Scientist: The target is a DNA-directed RNA polymerase specialized sigma24 family protein from Leucobacter aridicollis.

Target sequence: MVLVPRAADGDEDALRALIVQHAPTMRALARRLMATDCEVDRVVRQAFMIVLTSLDGGEDDARGLKMKLLQHTCRESLARNSYLDVLKRREDGYRYNECS

Starting antibody Fv, numbered sequentially along each chain: VH: QVQLTESGPGLVAPSQSLSITCTVSGFSSNSGPLHWVRQPPGKGLEWLVVIKYSDAKFYNSALKSRLSISKDNSKSQVFLKMNSLQTDDTAMYYCAREQDNVYWGQGTTLTVSS VL: DIELTQSPATLSVTPGDSVSLSCRASQSISPILHWYQQKSHESPRLLIKYANMLISGIPSRFSGSGSGTDFTLSINSVETEDFGMYFCQQVLRYPYTFGGGTKLEIK

In silico complex, binder last:
Amino acid sequence: MVLVPRAADGDEDALRALIVQHAPTMRALARRLMATDCEVDRVVRQAFMIVLTSLDGGEDDARGLKMKLLQHTCRESLARNSYLDVLKRREDGYRYNECS
Amino acid sequence: QVQLTESGPGLVAPSQSLSITCTVSGFSSNSGPLHWVRQPPGKGLEWLVVIKYSDAKFYNSALKSRLSISKDNSKSQVFLKMNSLQTDDTAMYYCAREQDNVYWGQGTTLTVSS
Amino acid sequence: DIELTQSPATLSVTPGDSVSLSCRASQSISPILHWYQQKSHESPRLLIKYANMLISGIPSRFSGSGSGTDFTLSINSVETEDFGMYFCQQVLRYPYTFGGGTKLEIK
């Protein structure tokens, strides 16, 4: 609770603490949806960026934070898989080292 | 259902100050960051400032010395003040409130002219 | 400040065409980019949040993609009501910034 208002105002220690607190659960969810640990880390990072940059400092932020983090973990995983499917079908896609 | 309405002076002489008000009305919560954005005629959008629910304020650094923002939650109003107006401050001024969507007012035109 | 460069400046198309609008950021902002539409004499309208999240009520012919510094708004089968200005906006770091816009106009 105290962490969320501090994080909303940009406190780096509070942001880091929220990441440490929530990342294991988000990774567990993403592992059900993504093929590699690199892709898991990608979608978890994106979910954190979306949710943590959107904090406003109201009490509703703290109440729903875990659920928002999990919802966005799922959304980012599904969007990433859809994007990867499009690249496979094109077969002319740009090739780069995704996570190695 | 949520509506934002800007009100301001319309025409102002150079070197004077702008004071404009954003009134938030409608059914539902009034929480969410509130932004001011301006658009010169025929040009793009320029973000000016945000005030968060926490009362934290973040200004466009290019304009920070001339801008201030405040709010009155009991009246659901947010106030923008800009000092030392010049002709290139002529623009449409919008307030916008960030929730699941971003809701914009219709804007209020400011003309800075002699 | 994070600069957003939109290209092309103008797209002239016939209704029914499919188009892609580009937004390039001066540094990585993934996925914290929004897309707006602005018709003549109207306020901006949010289309896409966070690069790829379609806003409720926006037609499914609109989609967003991209990551890092390169982002695309796609319109599948442009309709007559789609003509107007399109802006990208980053909301990762203050000051928030908009791209210069792409004008979508009838050919």

Every structure and outcome here is computed, so what we say about binding is prediction rather than measurement.

The first trial is heavy Y53F+S54M, in CDR-H2. How does it fare?

Colleague: Predicted affinity falls sharply. In the starting design, heavy Tyr53 lies against the target loop at Asp56 and Gly58, with a backbone hydrogen bond to Asp56. Heavy Ser54 hydrogen-bonds to target Asp9 and to the Asp56 backbone. The variant has no reliable pose. Removing two hydroxyls beside acidic residues may be costly, but this trial cannot separate the edits. The starting design remains the template.

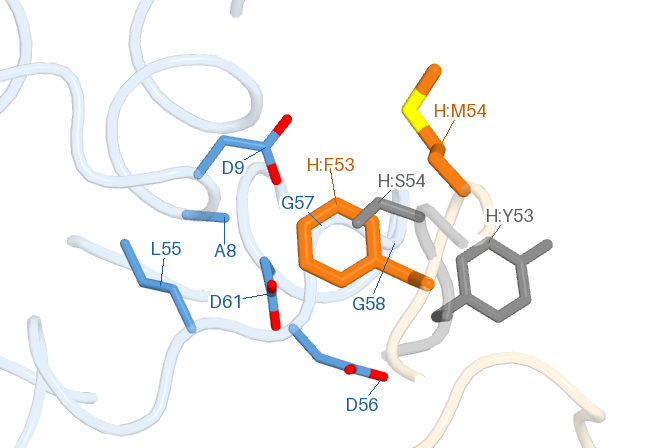
Heavy Y53F+S54M laid onto the earlier pose near target Asp9, Asp56 and Gly58, with old side chains gray, new ones orange and target residues blue. Dashes in these pictures mark polar contacts in a single prediction; the text counts only contacts that most of the models share.

Scientist: What about light L92F, in CDR-L3?

Colleague: It comes out behind in the prediction. Phenylalanine rests on target Met49 just as leucine does. Elsewhere, light Tyr50 gains target His72, while heavy Ser54 loses its backbone bond to target Asp56. Perhaps the larger ring nudges the whole antibody. We keep Leu92.

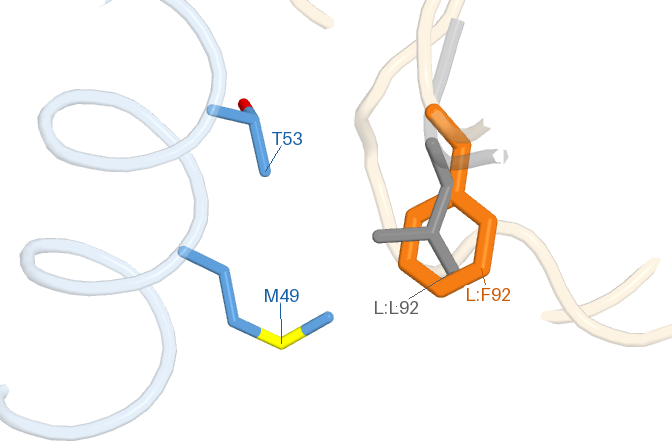
Light L92F beside target Met49 and Thr53.

Scientist: And light I32L, in CDR-L1?

Colleague: Predicted affinity rises. Light Ile32 sits on Met49 and Ile50, a hydrophobic patch on a target helix. Leucine keeps both and adds target Thr53, although light Leu92 draws back from Met49. The two side chains are the same size, so branching farther from the backbone probably suits this surface better. This becomes the template.

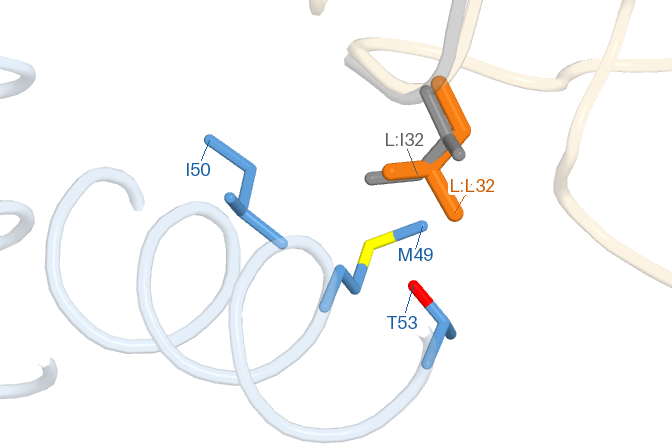
Light I32L with target Met49, Ile50 and Thr53.

Scientist: How does heavy P33Y + light L92Y do?

Colleague: The pair is predicted to be very harmful. In the template, heavy Pro33 in CDR-H1 rests against target Asp56, and light Leu92 only grazes target Met49. With both tyrosines, no dependable pose emerges. Replacing a compact, rigid proline could crowd the target loop, but an aromatic ring at light 92 has already fared poorly, so either edit may contribute. Neither is kept.

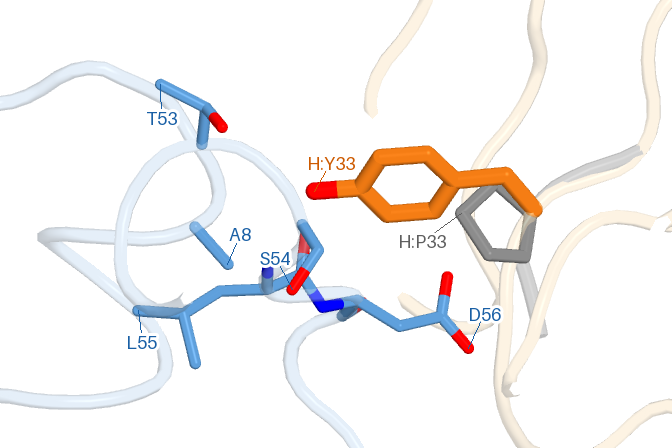
Heavy P33Y laid onto the earlier pose near target Leu55 and Asp56.

Scientist: What does heavy S54L do?

Colleague: It is expected to hurt a great deal. Serine hydrogen-bonds to target Asp9 and, through its backbone, to Asp56, whereas the leucine variant finds no convincing placement. A hydrocarbon side chain has nothing to donate to a carboxylate and may screen it from water. That could also account for the earlier result with methionine here. The template stands.

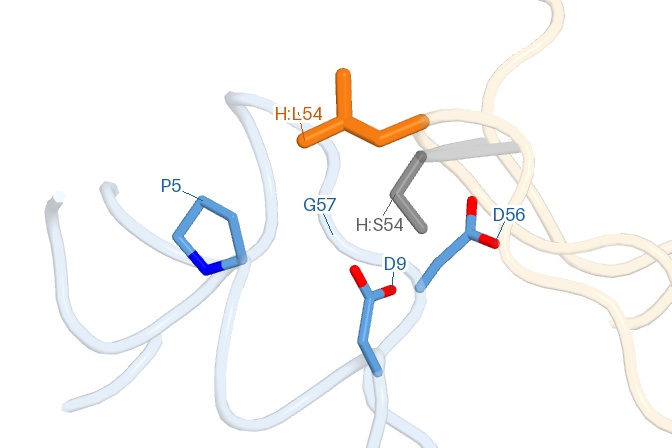
Heavy S54L laid onto the earlier pose near target Asp9 and Asp56.

Scientist: And its neighbour, heavy Y53H?

Colleague: That is predicted to be harmless, with no clear gain. Histidine keeps tyrosine's backbone hydrogen bonds to target Asp56 and its packing against Asp56 and Gly58. The position seems to work through its main chain and a flat ring, without needing tyrosine specifically. Tyr53 stays in the template.

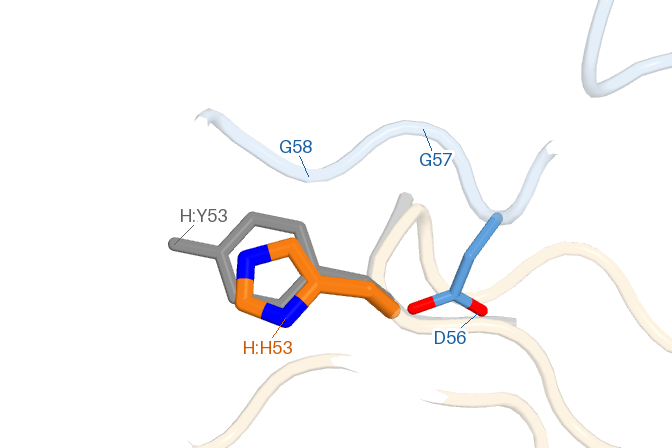
Heavy Y53H against target Asp56, Gly57 and Gly58.

Scientist: What happens with light N52W, in CDR-L2?

Colleague: Predicted affinity holds about level. Asparagine just brushes target Ala79. Tryptophan spreads over Arg75, Glu76 and Ala79 on that helix and hydrogen-bonds to Glu76. The contacts alone don't explain why this brings no benefit, though covering charged residues may cost as much as it returns. We leave it out.

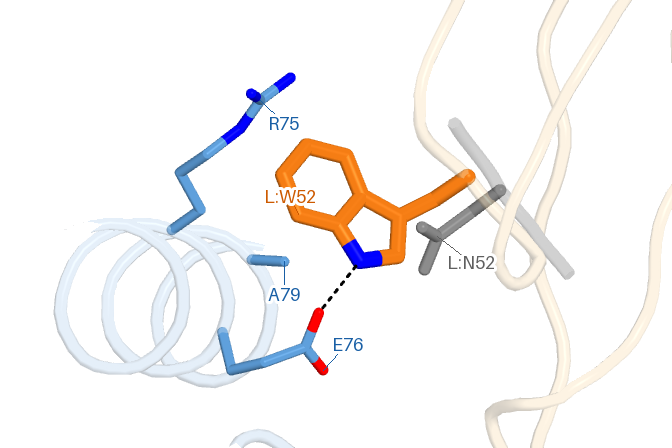
Light N52W beside target Arg75, Glu76 and Ala79.

Scientist: How about light Y96I, in CDR-L3?

Colleague: It comes out about even in the prediction. Tyrosine makes only glancing contact with target Thr53, and isoleucine has no consistent contact at all. There is apparently little to lose here, and the template is unchanged.

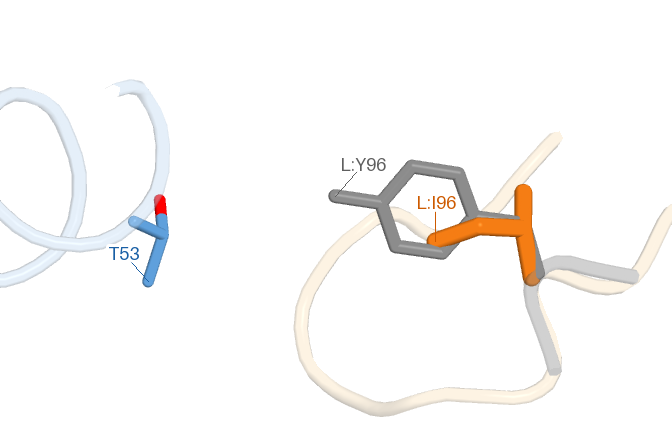
Light Y96I near target Thr53.

Scientist: Where does light S30N+V91T land?

Colleague: Ahead of the template in the prediction. Light Ser30 in CDR-L1 only skims target Gln46 and Met49, while the longer asparagine forms a hydrogen bond to Gln46, a natural pairing of two amides. At light 91 in CDR-L3, threonine grazes target Thr53 as valine does. Light Tyr50 also gains target His72. The new bond is a plausible cause, but neither edit is tested alone. Both enter the template.

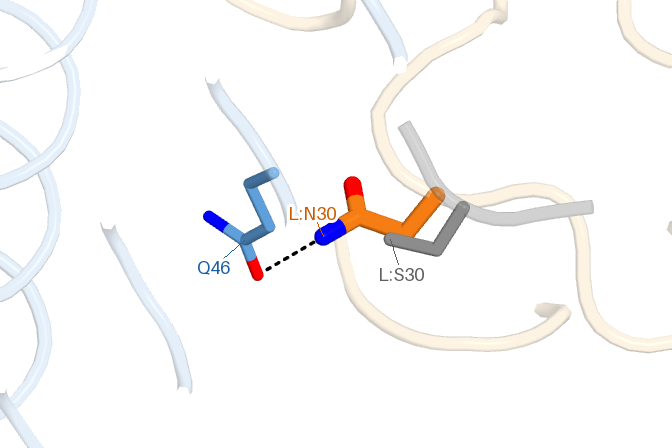
Light S30N with target Gln46.

Scientist: What about heavy F58H + light M53R?

Colleague: Together they are expected to hurt. Heavy Phe58 in CDR-H2 lightly touches target Asp9, and histidine loses that contact. Light Met53 in CDR-L2 lies against target Arg75. Arginine keeps that packing and adds a hydrogen bond to His72 and a salt bridge to Glu76, but it also brings its positive charge close to Arg75. Light Tyr50 loses target His72 as well. Repulsion and lost packing may outweigh the new bonds, though we can't assign blame to one edit. Both are dropped.

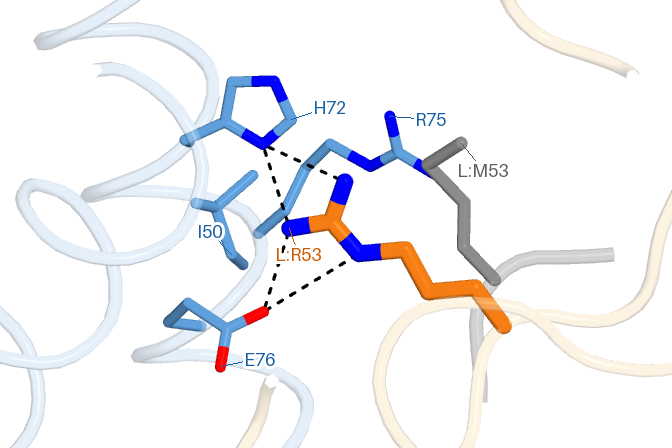
Light M53R among target Ile50, His72, Arg75 and Glu76.

Scientist: And heavy A56L, in CDR-H2?

Colleague: Predicted affinity falls. Alanine scarcely reaches target Asp9, and leucine presses against it. That adds contact, but probably of an unfavorable kind, since it covers a charged group without offering a hydrogen bond. Alanine stays.

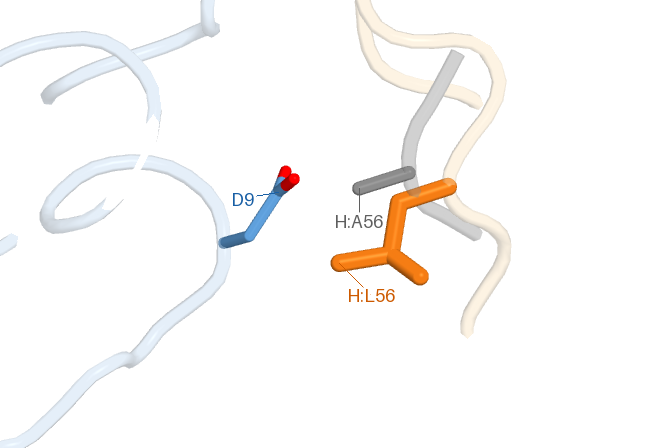
Heavy A56L beside target Asp9.

Scientist: How does light Y50S+Y96I compare?

Colleague: It comes out behind in the prediction. Light Tyr50 in CDR-L2 spans target Ile50 and His72, whereas serine reaches only Ile50, and light Met53 picks up His72. Light Ile96 again loses the faint contact with target Thr53. Since Y96I alone makes little difference on an earlier template, losing the ring at light 50 is the likelier cause. Neither edit is carried forward.

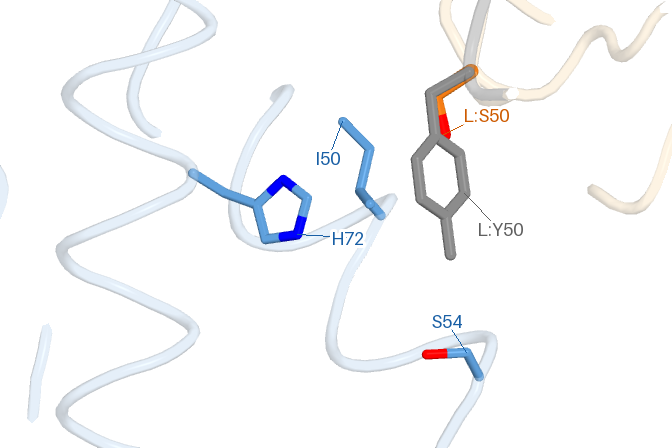
Light Y50S with target Ile50, Ser54 and His72.

Scientist: What does light L32S do?

Colleague: It is predicted to be severely harmful. Leucine covers target Met49, Ile50 and Thr53, and with serine the complex has no well-defined pose. A small polar side chain presumably leaves that hydrophobic patch unfilled, which fits with both isoleucine and leucine packing there. The template keeps Leu32.

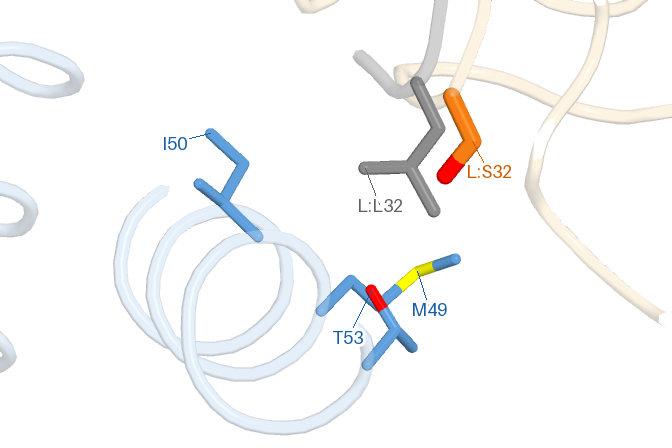
Light L32S facing target Met49, Ile50 and Thr53.

Scientist: And heavy S54R?

Colleague: It is expected to help. Serine's hydrogen bond to target Asp9 becomes a salt bridge, and arginine also packs against target Pro5, though this position's backbone bond to Asp56 is lost. Nearby, heavy Tyr53 gains target Gly57, and heavy Ala56 settles against Asp9. Because a residue this long fits, the trouble with leucine, and perhaps methionine, seems to be a lack of polarity more than size. Arg54 joins the template.

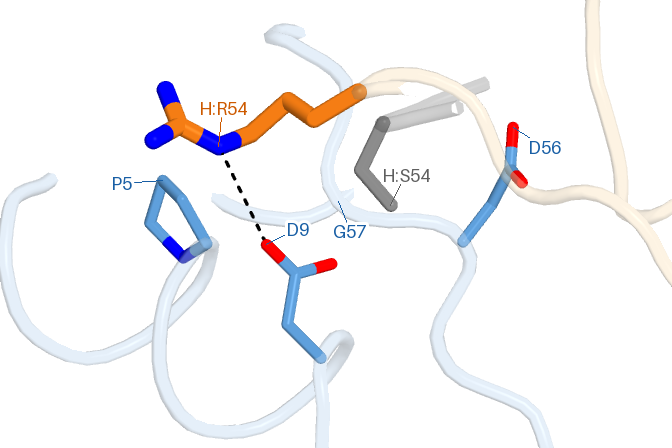
Heavy S54R with target Pro5, Asp9, Asp56 and Gly57.

Scientist: What about heavy G32K, in CDR-H1?

Colleague: Predicted affinity falls. Glycine makes a backbone hydrogen bond to target Asp56. Lysine loses that bond and ends up near target Lys68, a like charge, while heavy Ala56 slips off target Asp9. Repulsion may contribute, as may the loss of glycine's backbone freedom. We keep Gly32.

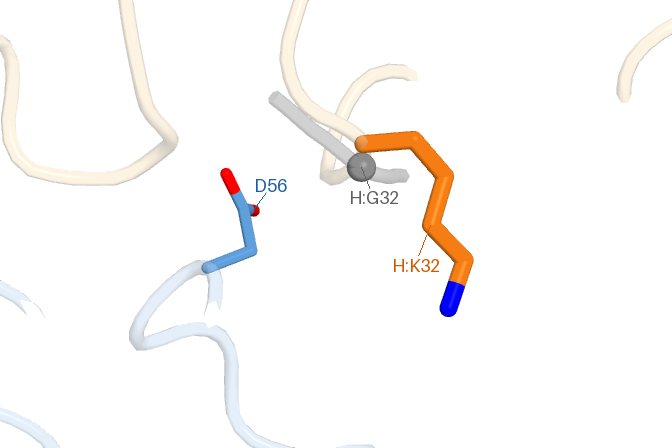
Heavy G32K near target Asp56.

Scientist: How does light P31Y, in CDR-L1, fare?

Colleague: It comes out far behind in the prediction. Proline nestles against target Gln46, Met49 and Ile50, and the tyrosine variant cannot be placed with confidence. The large ring may not fit so close to the helix, and the loop may also rely on proline's stiffness. Pro31 stays.

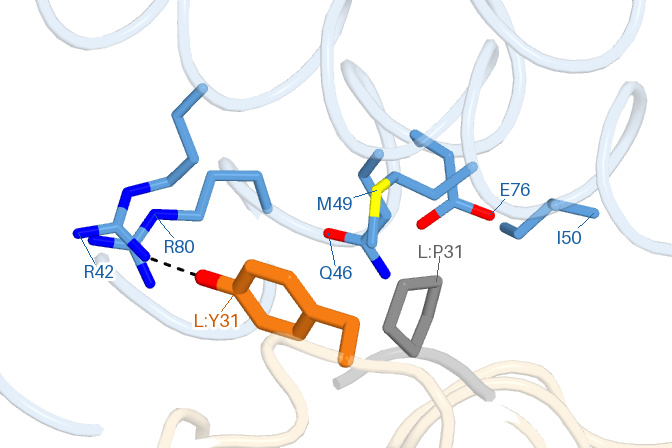
Light P31Y near target Gln46, Met49 and Ile50.

Scientist: And light I29P, in the same loop?

Colleague: Predicted affinity falls steeply. Isoleucine has only marginal contact with target Met49, and proline has none that persists. However, the pose shifts, and light Leu32 loses Met49. Ile29 probably supports the loop that presents light residues 30 to 32, and proline's constrained backbone may distort it. The edit is not kept.

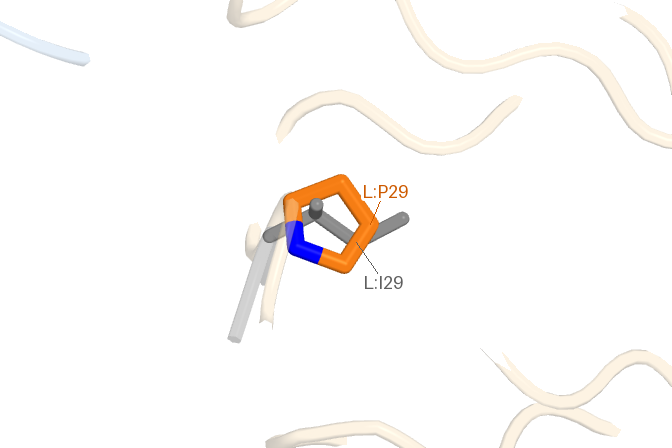
Light I29P, with the old binder laid onto the new pose and no target residue close enough to be drawn.

Scientist: Which design is best overall?

Colleague: The one with heavy S54R and light S30N+I32L+V91T. It comes out far ahead of the start in the prediction, and its interface is modelled with confidence.

Final sequence: VH: QVQLTESGPGLVAPSQSLSITCTVSGFSSNSGPLHWVRQPPGKGLEWLVVIKYRDAKFYNSALKSRLSISKDNSKSQVFLKMNSLQTDDTAMYYCAREQDNVYWGQGTTLTVSS VL: DIELTQSPATLSVTPGDSVSLSCRASQSINPLLHWYQQKSHESPRLLIKYANMLISGIPSRFSGSGSGTDFTLSINSVETEDFGMYFCQQTLRYPYTFGGGTKLEIK

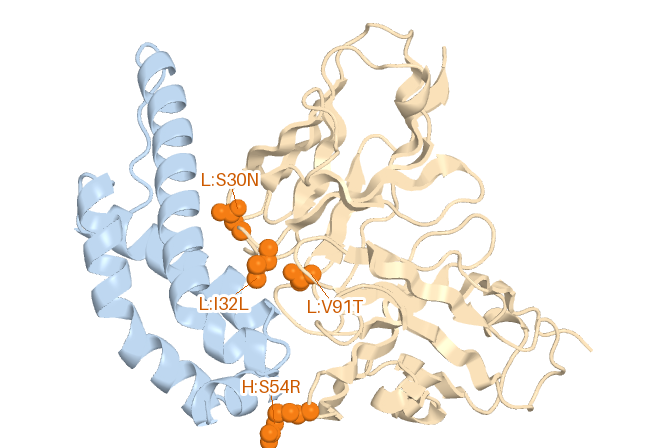
The whole final complex, with the target pale blue, the binder pale orange and side chains that differ from the start as orange spheres.

Scientist: So what does this target want from a binder?

Colleague: For the heavy chain, the predictions favor a polar match to target Asp9 and the loop around Asp56. Heavy 54 does best with arginine, which pairs with Asp9. Heavy Gly32 and Tyr53 hold Asp56 through backbone hydrogen bonds, with histidine an acceptable substitute at 53. Heavy Pro33 packs beside them, and heavy Lys52 bonds to the backbone of target Ala8 and Leu55.

For the light chain, they favor a close hydrophobic fit on target Met49 and Ile50, with compact proline at light 31 and leucine at 32. Light Tyr50 bridges target Ile50 and His72, and uncharged light Met53 lies against Arg75. Light Asn30 offers an amide to target Gln46, though its predicted benefit is seen only together with light Thr91.

They argue against leucine next to target Asp9, bulky rings at light 31 or 92, a small polar residue at light 32 and proline at light 29. Positive charge near target Lys68, and possibly Arg75, also looks unfavorable. Extra contact alone, as with tryptophan at light 52, does not guarantee a predicted gain.